Designing a nanobody against Elongin-B

The target is arthropod Elongin-B: MDVFLMIRRHKTTIFTDAKENTSVAELKRMIEGILKVRPHDQKLYNQDNEVMEDENTLQDYGIQMSTAKAQAPAQLGLALRDEHGEFEPLEITPYSSPPDLPEVMKNQEAANGQEQVA

The starting nanobody is: DVQLVESGGGSVQAGGSLRLSCAASGKTSGIKFMGWFRQAPGKEREGVAAGSVRGAATYYADSVKGRFTVSLDNAENTVYLQMNSLKPEDTALYYCAANLGRYFVTNAEDGNYYWGQGTQVTVSS

Structure prediction before any mutation:
Amino acid sequence: MDVFLMIRRHKTTIFTDAKENTSVAELKRMIEGILKVRPHDQKLYNQDNEVMEDENTLQDYGIQMSTAKAQAPAQLGLALRDEHGEFEPLEITPYSSPPDLPEVMKNQEAANGQEQVA
Amino acid sequence: DVQLVESGGGSVQAGGSLRLSCAASGKTSGIKFMGWFRQAPGKEREGVAAGSVRGAATYYADSVKGRFTVSLDNAENTVYLQMNSLKPEDTALYYCAANLGRYFVTNAEDGNYYWGQGTQVTVSS
Repeated sequence: MDVFLMIRRHKTTIFTDAKENTSVAELKRMIEGILKVRPHDQKLYNQDNEVMEDENTLQDYGIQMSTAKAQAPAQLGLALRDEHGEFEPLEITPYSSPPDLPEVMKNQEAANGQEQVA
Repeated sequence: DVQLVESGGGSVQAGGSLRLSCAASGKTSGIKFMGWFRQAPGKEREGVAAGSVRGAATYYADSVKGRFTVSLDNAENTVYLQMNSLKPEDTALYYCAANLGRYFVTNAEDGNYYWGQGTQVTVSS
């Protein structure tokens, strides 16, 4: 069953489909092909900012055909390892868009990304 | 190889509309996504809108959602971008892009896509 994902990191958005039973490890392999970052250097977060573990499926994190639709995809966060071997904080850089969009609601839940240093 | 040819760019007043077209030719049977990027002077190229070849999925950047509509004609291997309620900030060189992967990424490196030459859209106030 197809599920639709928006995987967000800083200004980057990856829009793709997958299956409910796609593993997190498989998703990280897809991201590796796109962003050229090893799965070990990736950390994925579901809509509730819970860390997604490699051996689990998207369905295990509430990503289902009934909720992750093409017109309303599941919003996932992506953090990458920095040069120091630590994962960067989860954050989504705003575009120059004033419209009221669903992803704003998810950003309210990820307040720990507010400590940006310019 | 895949070749992409854009058309439909031009000049329009703010509030106006334009429709871009991009026809794919060559080894098109493997294309899974087609879409549009744009680049304004002094800015990075950014993803605007995209659709899966079978039309099941569409993506829109926040700045264009509700104003732009992407559509695909699978028989013609052609992607369209209907741009309504245009604003001066939509002024940019618009590129068609095609991907053999089942994804669209907004800040992708050039190697992820086949690219067209671009078509200019200019929106005057």

The site spans the target's strand residues F4, M6, R8 and T12 through D17, helix residues I34 and L35, and loop residues including K11 and A70. Numbering runs sequentially along each chain, without an antibody scheme. Every structure here is modeled, and every binding effect is a prediction rather than a measurement. Each design alters the running best, initially the starting nanobody.

Problem: Binder A56 in CDR2 grazes target A70, while T106 in CDR3 packs against target T13 and hydrogen-bonds to the K11 and T13 backbone. What is the predicted net effect of A56D with T106S?

Solution: A net loss. The pose shifts and D56 still grazes A70. S106 keeps the T13 bonds but loses the packing and the K11 bond. Threonine's methyl group may matter, though either swap could be responsible.

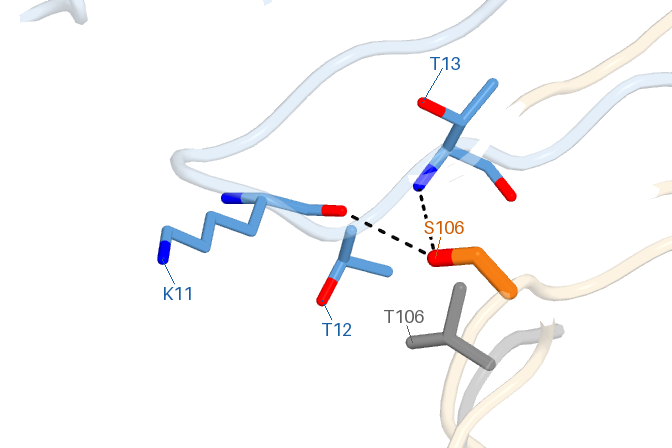
T106S near target K11, T12 and T13, with the old side chain gray, the new one orange and target residues blue. Each close-up shows one of several predicted models, with close polar atoms joined by dashes; a bond that most other predictions lack is treated as absent in the text.

Problem: Binder T58 in CDR2 brushes target F15 and A70, and V105 in CDR3 packs against I14 and I34. Would T58F with V105Q be preferred?

Solution: No, the running best is predicted to bind far better. The variant finds no reliable placement. Polar glutamine may suit the two isoleucines poorly, but its effect is entangled with T58F.

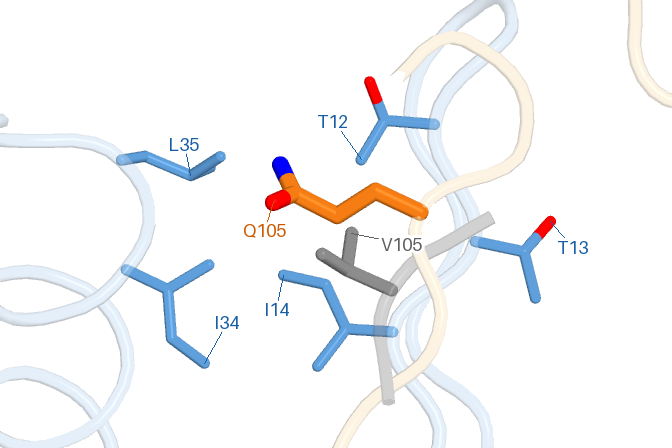
V105Q beside target I14, I34 and L35.

Problem: Binder Y59 in CDR2 rests on target M6, T13 and F15. In CDR3, R102 has a backbone hydrogen bond with T16 and a salt bridge to D17, and V105 meets I14 and I34. What happens with Y59L, R102Y and V105R?

Solution: Predicted binding gets much weaker, with no dependable pose. Removing a ring, erasing a charge pair and putting charge on a greasy patch could each contribute.

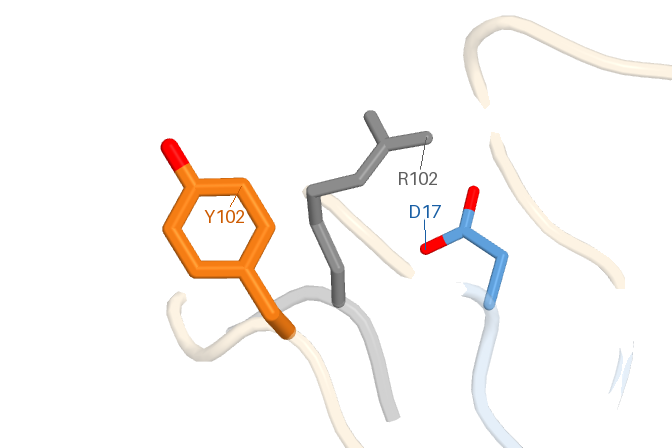
R102Y near target D17.

Problem: Binder Y103 in CDR3 leans on target I34. Does Y103M push predicted affinity up or down?

Solution: Down, sharply, and the docking becomes uncertain. Methionine is hydrophobic but flexible, so tyrosine's rigid ring may be what counts.

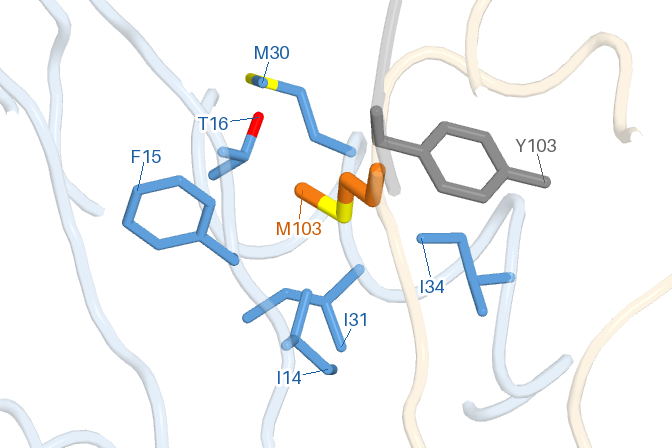
Y103M among target I14, T16, M30 and I34.

Problem: Binder F33 in CDR1 packs against target F15, A56 grazes A70, and A108 in CDR3 has no lasting contact. Is F33I with A56D and A108P a downgrade?

Solution: No, a predicted upgrade, and all three swaps carry forward. Neither I33 nor P108 touches the target steadily, and D56 only grazes A70. The pose shifts, bringing binder D110 against target L35 and costing T106 its K11 bond. Proline may stiffen the loop, but no single swap can take credit.

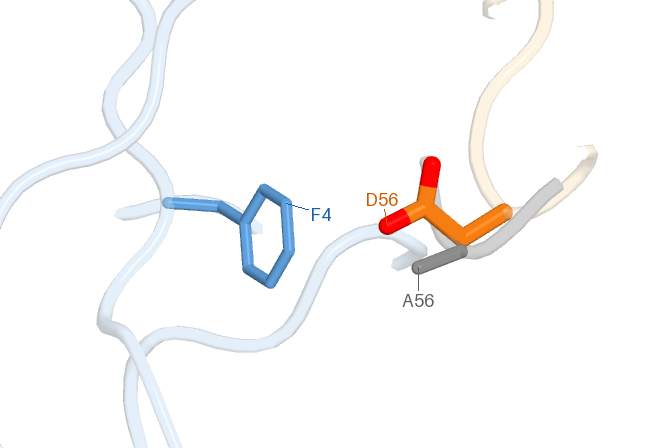
A56D near target F4.

Problem: Binder S52 and G55 in CDR2 make no lasting target contact. What is the net effect of S52F with G55W?

Solution: A net gain in predicted binding, so both stay. In a shifted pose, F52 lies against target F15 and T16 and binder A57 gains contact with F4, while W55 has no steady partner. The ring at 52 plausibly covers exposed hydrophobic surface, though neither swap is tested alone.

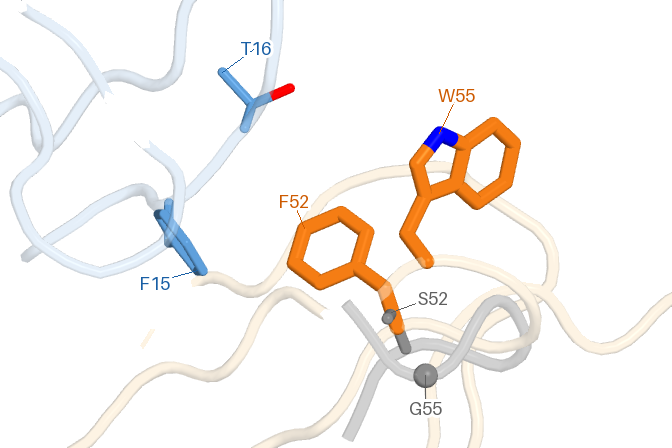
S52F and G55W near target F15 and T16.

Problem: Binder D56 skims target A70 and Q71, and N107 in CDR3 skims T12. Would D56H with N107L be preferred?

Solution: No, the running best is expected to bind far better. L107 still skims T12, while H56 now brushes target P102 and M105. Binder W55 gains F15, T16 and A70, but A57 loses F4, Y59 loses M6 and D110 loses L35. The shifted pose seems a poor trade.

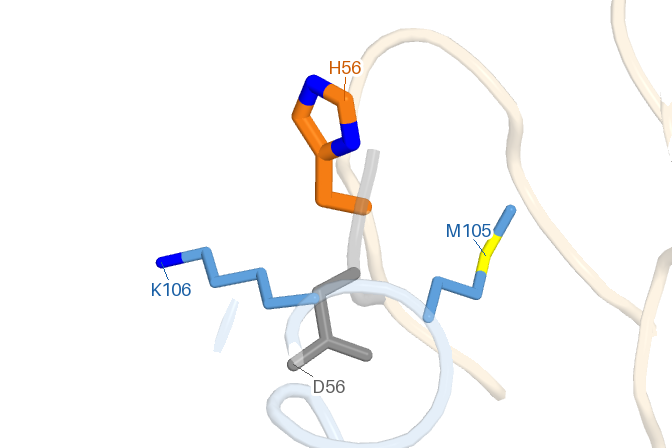
D56H near target M105 and K106.

Problem: Binder A57 sits against target F4 and F15, R102 engages T16 and D17, and D110 in CDR3 touches L35. What happens with A57T, R102Y and D110E?

Solution: Modeled binding gets far weaker, and no convincing pose emerges. Tyrosine cannot replace the salt bridge, and threonine may crowd the target's rings, but the causes cannot be separated.

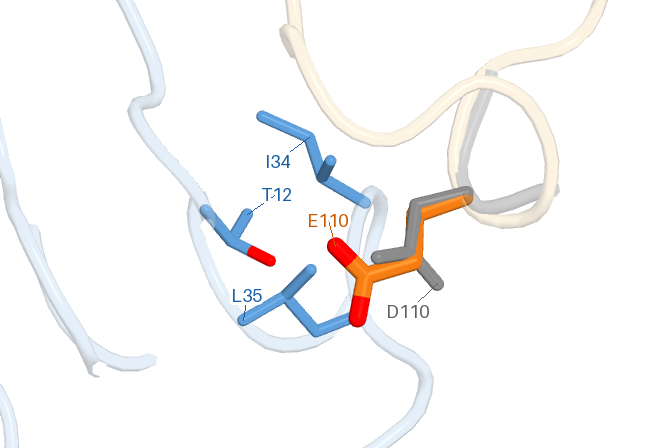
D110E near target T12, I34 and L35.

Problem: Binder Y103 still rests on target I34. Does Y103S move predicted affinity up or down?

Solution: Far down. S103 hydrogen-bonds to target T16 but leaves I34. As the pose shifts, binder A57 loses F4 and R102 loses its T16 bond. A small polar group apparently cannot stand in for the ring.

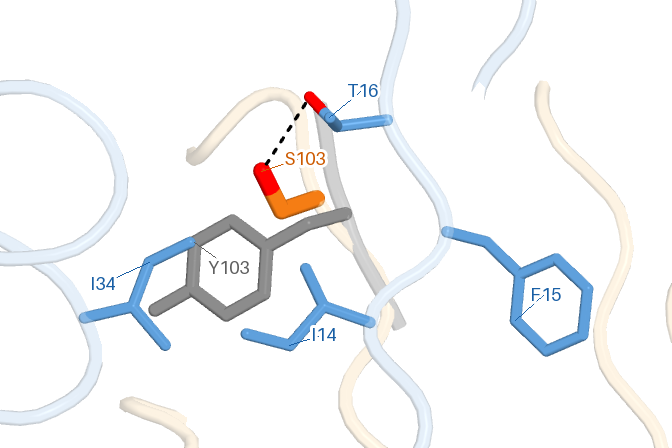
Y103S beside target T16 and I34.

Problem: Binder D110 lies against target L35. Is D110L a downgrade?

Solution: No, it is a predicted upgrade and joins the running best. L110 touches the same L35, so the gain probably comes from giving that leucine a hydrophobic partner in place of a charge that is costly to shield from water.

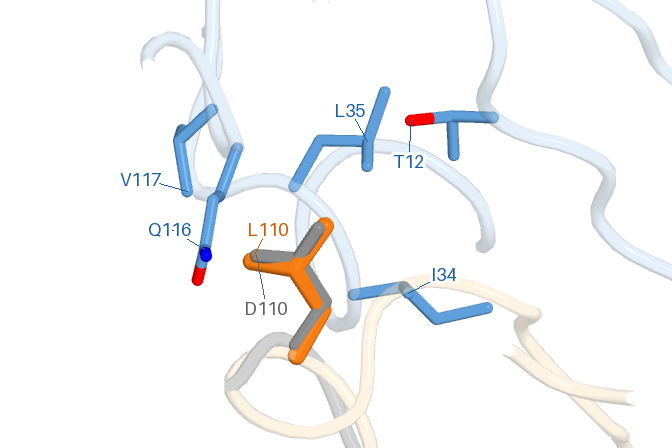
D110L near target I34 and L35.

Problem: Binder Y103 packs against target I34. What is the net effect of Y103I?

Solution: A large predicted loss. I103 keeps I34 and adds M30, but the pose shifts and binder F52 loses T16. Hydrophobic contact seems insufficient without tyrosine's size and shape.

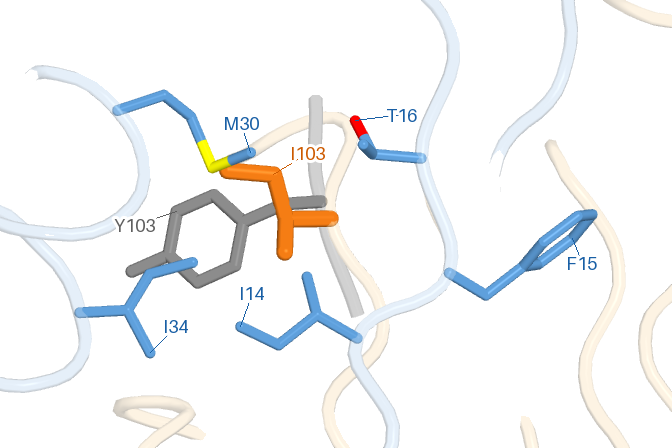
Y103I among target T16, M30 and I34.

Problem: Binder Y103 touches target I34, T106 packs and hydrogen-bonds with T13, and E109 in CDR3 has no steady partner. Would Y103I with T106S and E109D be preferred?

Solution: No, the running best is predicted to bind better. I103 meets T16, M30 and I34, S106 holds T13 and adds a K11 backbone bond, and D109 stays free. Binder F52 loses T16 and R102 loses its bond there, which may outweigh the additions.

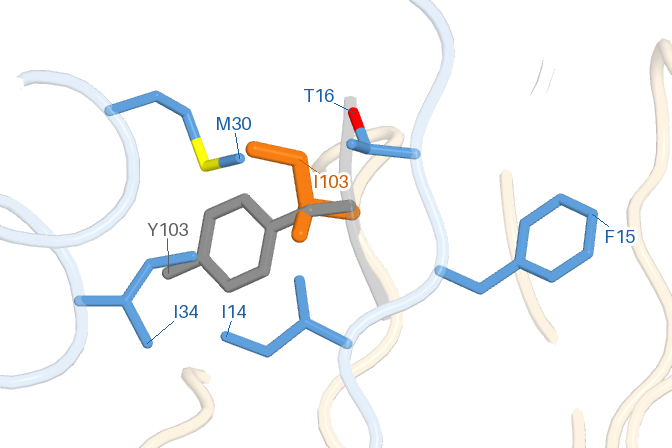
Y103I near target I14, T16, M30 and I34.

Problem: Binder T106 packs against target T13 and hydrogen-bonds to its backbone. What happens with T106S alone?

Solution: Predicted binding gets weaker. The pose shifts, and S106 keeps the T13 bonds and adds one to K11, but loses the packing. Threonine's methyl group probably helps seat this stretch of CDR3.

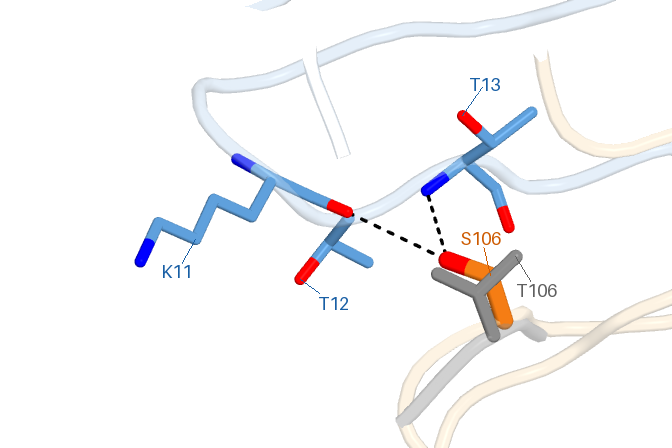
T106S beside target K11, T12 and T13.

Problem: Binder Y59 covers target M6 and F15. Does Y59R send predicted affinity up or down?

Solution: Steeply down. R59 keeps F15 but loses M6, and the shifted pose separates binder F52 from T16, A57 from F4 and V105 from I34. A flexible, charged chain likely fits this hydrophobic surface badly.

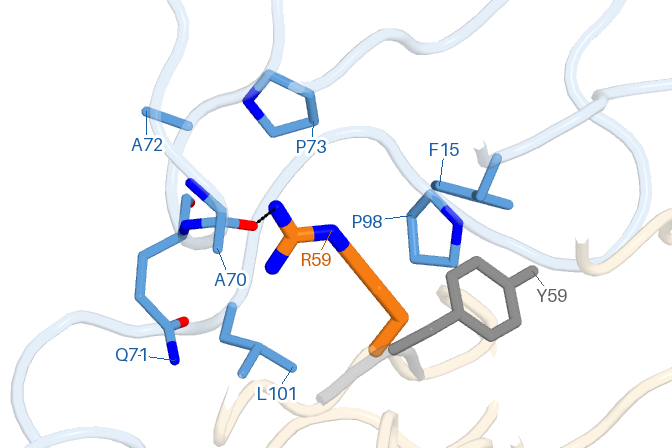
Y59R near target F15, A70 and Q71.

Problem: With binder Y59 lying on target M6 and F15, is Y59W a downgrade?

Solution: Yes, a large predicted downgrade. W59 also keeps F15 and loses M6, and as the pose moves, binder F52 loses T16 and A57 loses F4. Being aromatic is not enough, perhaps because the double ring is too bulky.

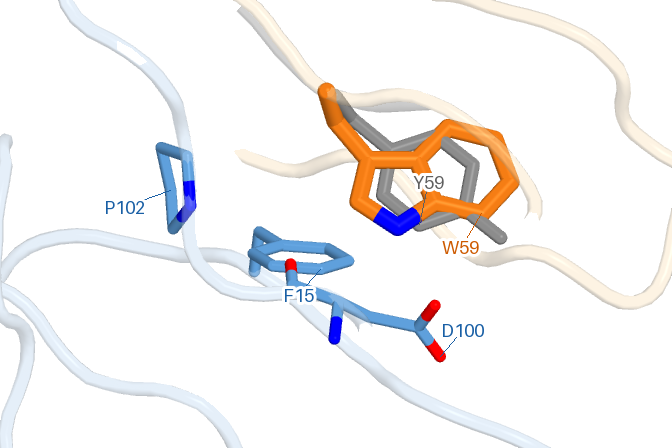
Y59W near target F15, D100 and P102.

Problem: Binder F104 in CDR3 hydrogen-bonds with target F15, backbone to backbone. What is the net effect of F104H?

Solution: A large predicted loss, with no trustworthy pose. Histidine could make the same backbone bond, so the contacts do not explain this. Phenylalanine may support the loop's shape.

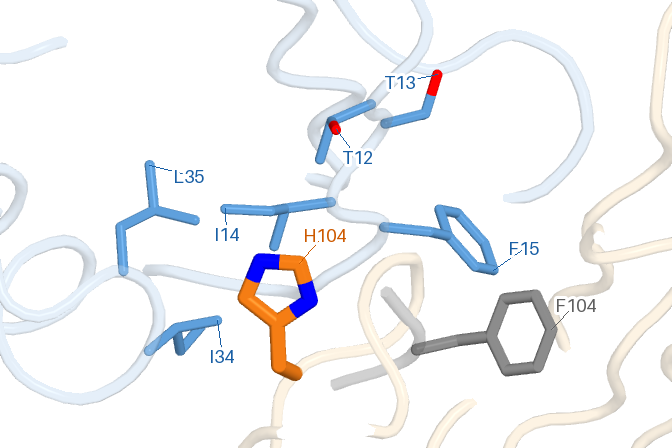
F104H near target I14, F15 and I34.

Problem: Binder Y103 rests on target I34, and T106 packs and bonds with T13. Would Y103I with T106S be preferred?

Solution: No, the running best is expected to bind better. In a shifted pose, I103 meets T16, M30 and I34, and S106 holds T13 and bonds to K11, while binder F52 and R102 give up their T16 contacts. The loss is smaller than with Y103I alone, suggesting these swaps do not simply add.

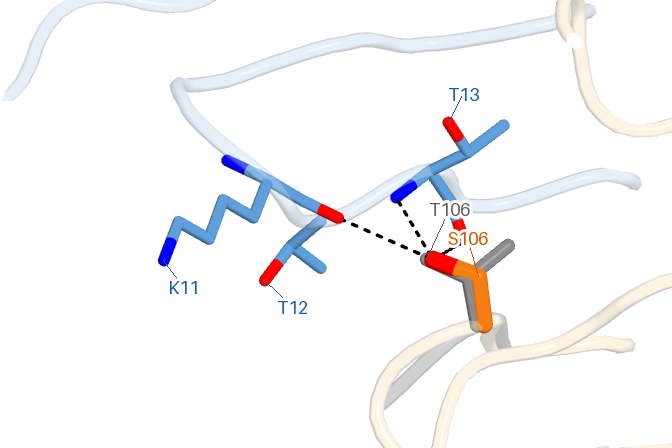
T106S next to target K11, T12 and T13.

The best design overall carries F33I, S52F, G55W, A56D, A108P and D110L: DVQLVESGGGSVQAGGSLRLSCAASGKTSGIKIMGWFRQAPGKEREGVAAGFVRWDATYYADSVKGRFTVSLDNAENTVYLQMNSLKPEDTALYYCAANLGRYFVTNPELGNYYWGQGTQVTVSS

It is predicted to bind far better than the start. In its confidently modeled interface, binder W55 packs against target F4, A57 meets F4 and A70, and framework D62 forms a salt bridge with R8.

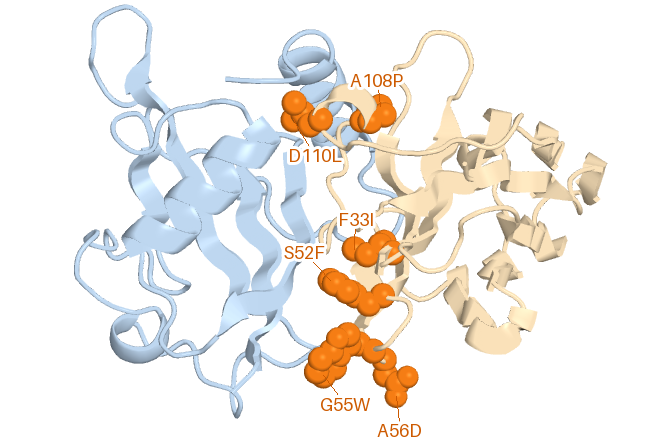
The final complex, with the target pale blue, the binder pale orange and side chains that differ from the start as orange spheres.

The predictions favor a CDR3 that pairs with the target's strand, using phenylalanine at 104 to bond with the F15 backbone and threonine at 106 against T13. Toward the target's helix, they favor tyrosine at 103 on I34 and leucine at 110 on L35. In CDR2, they favor tyrosine at 59 across M6 and F15, and phenylalanine at 52 together with tryptophan at 55. Arginine at 102 opposite target D17, valine at 105 against I14 and I34, and alanine at 57 also look worth keeping, though they change only in combinations.

The predictions argue against charge at 59 or 110, a larger ring at 59, removing the ring at 103, histidine at 104 and serine at 106. Extra contacts generally fail to pay when established ones are lost.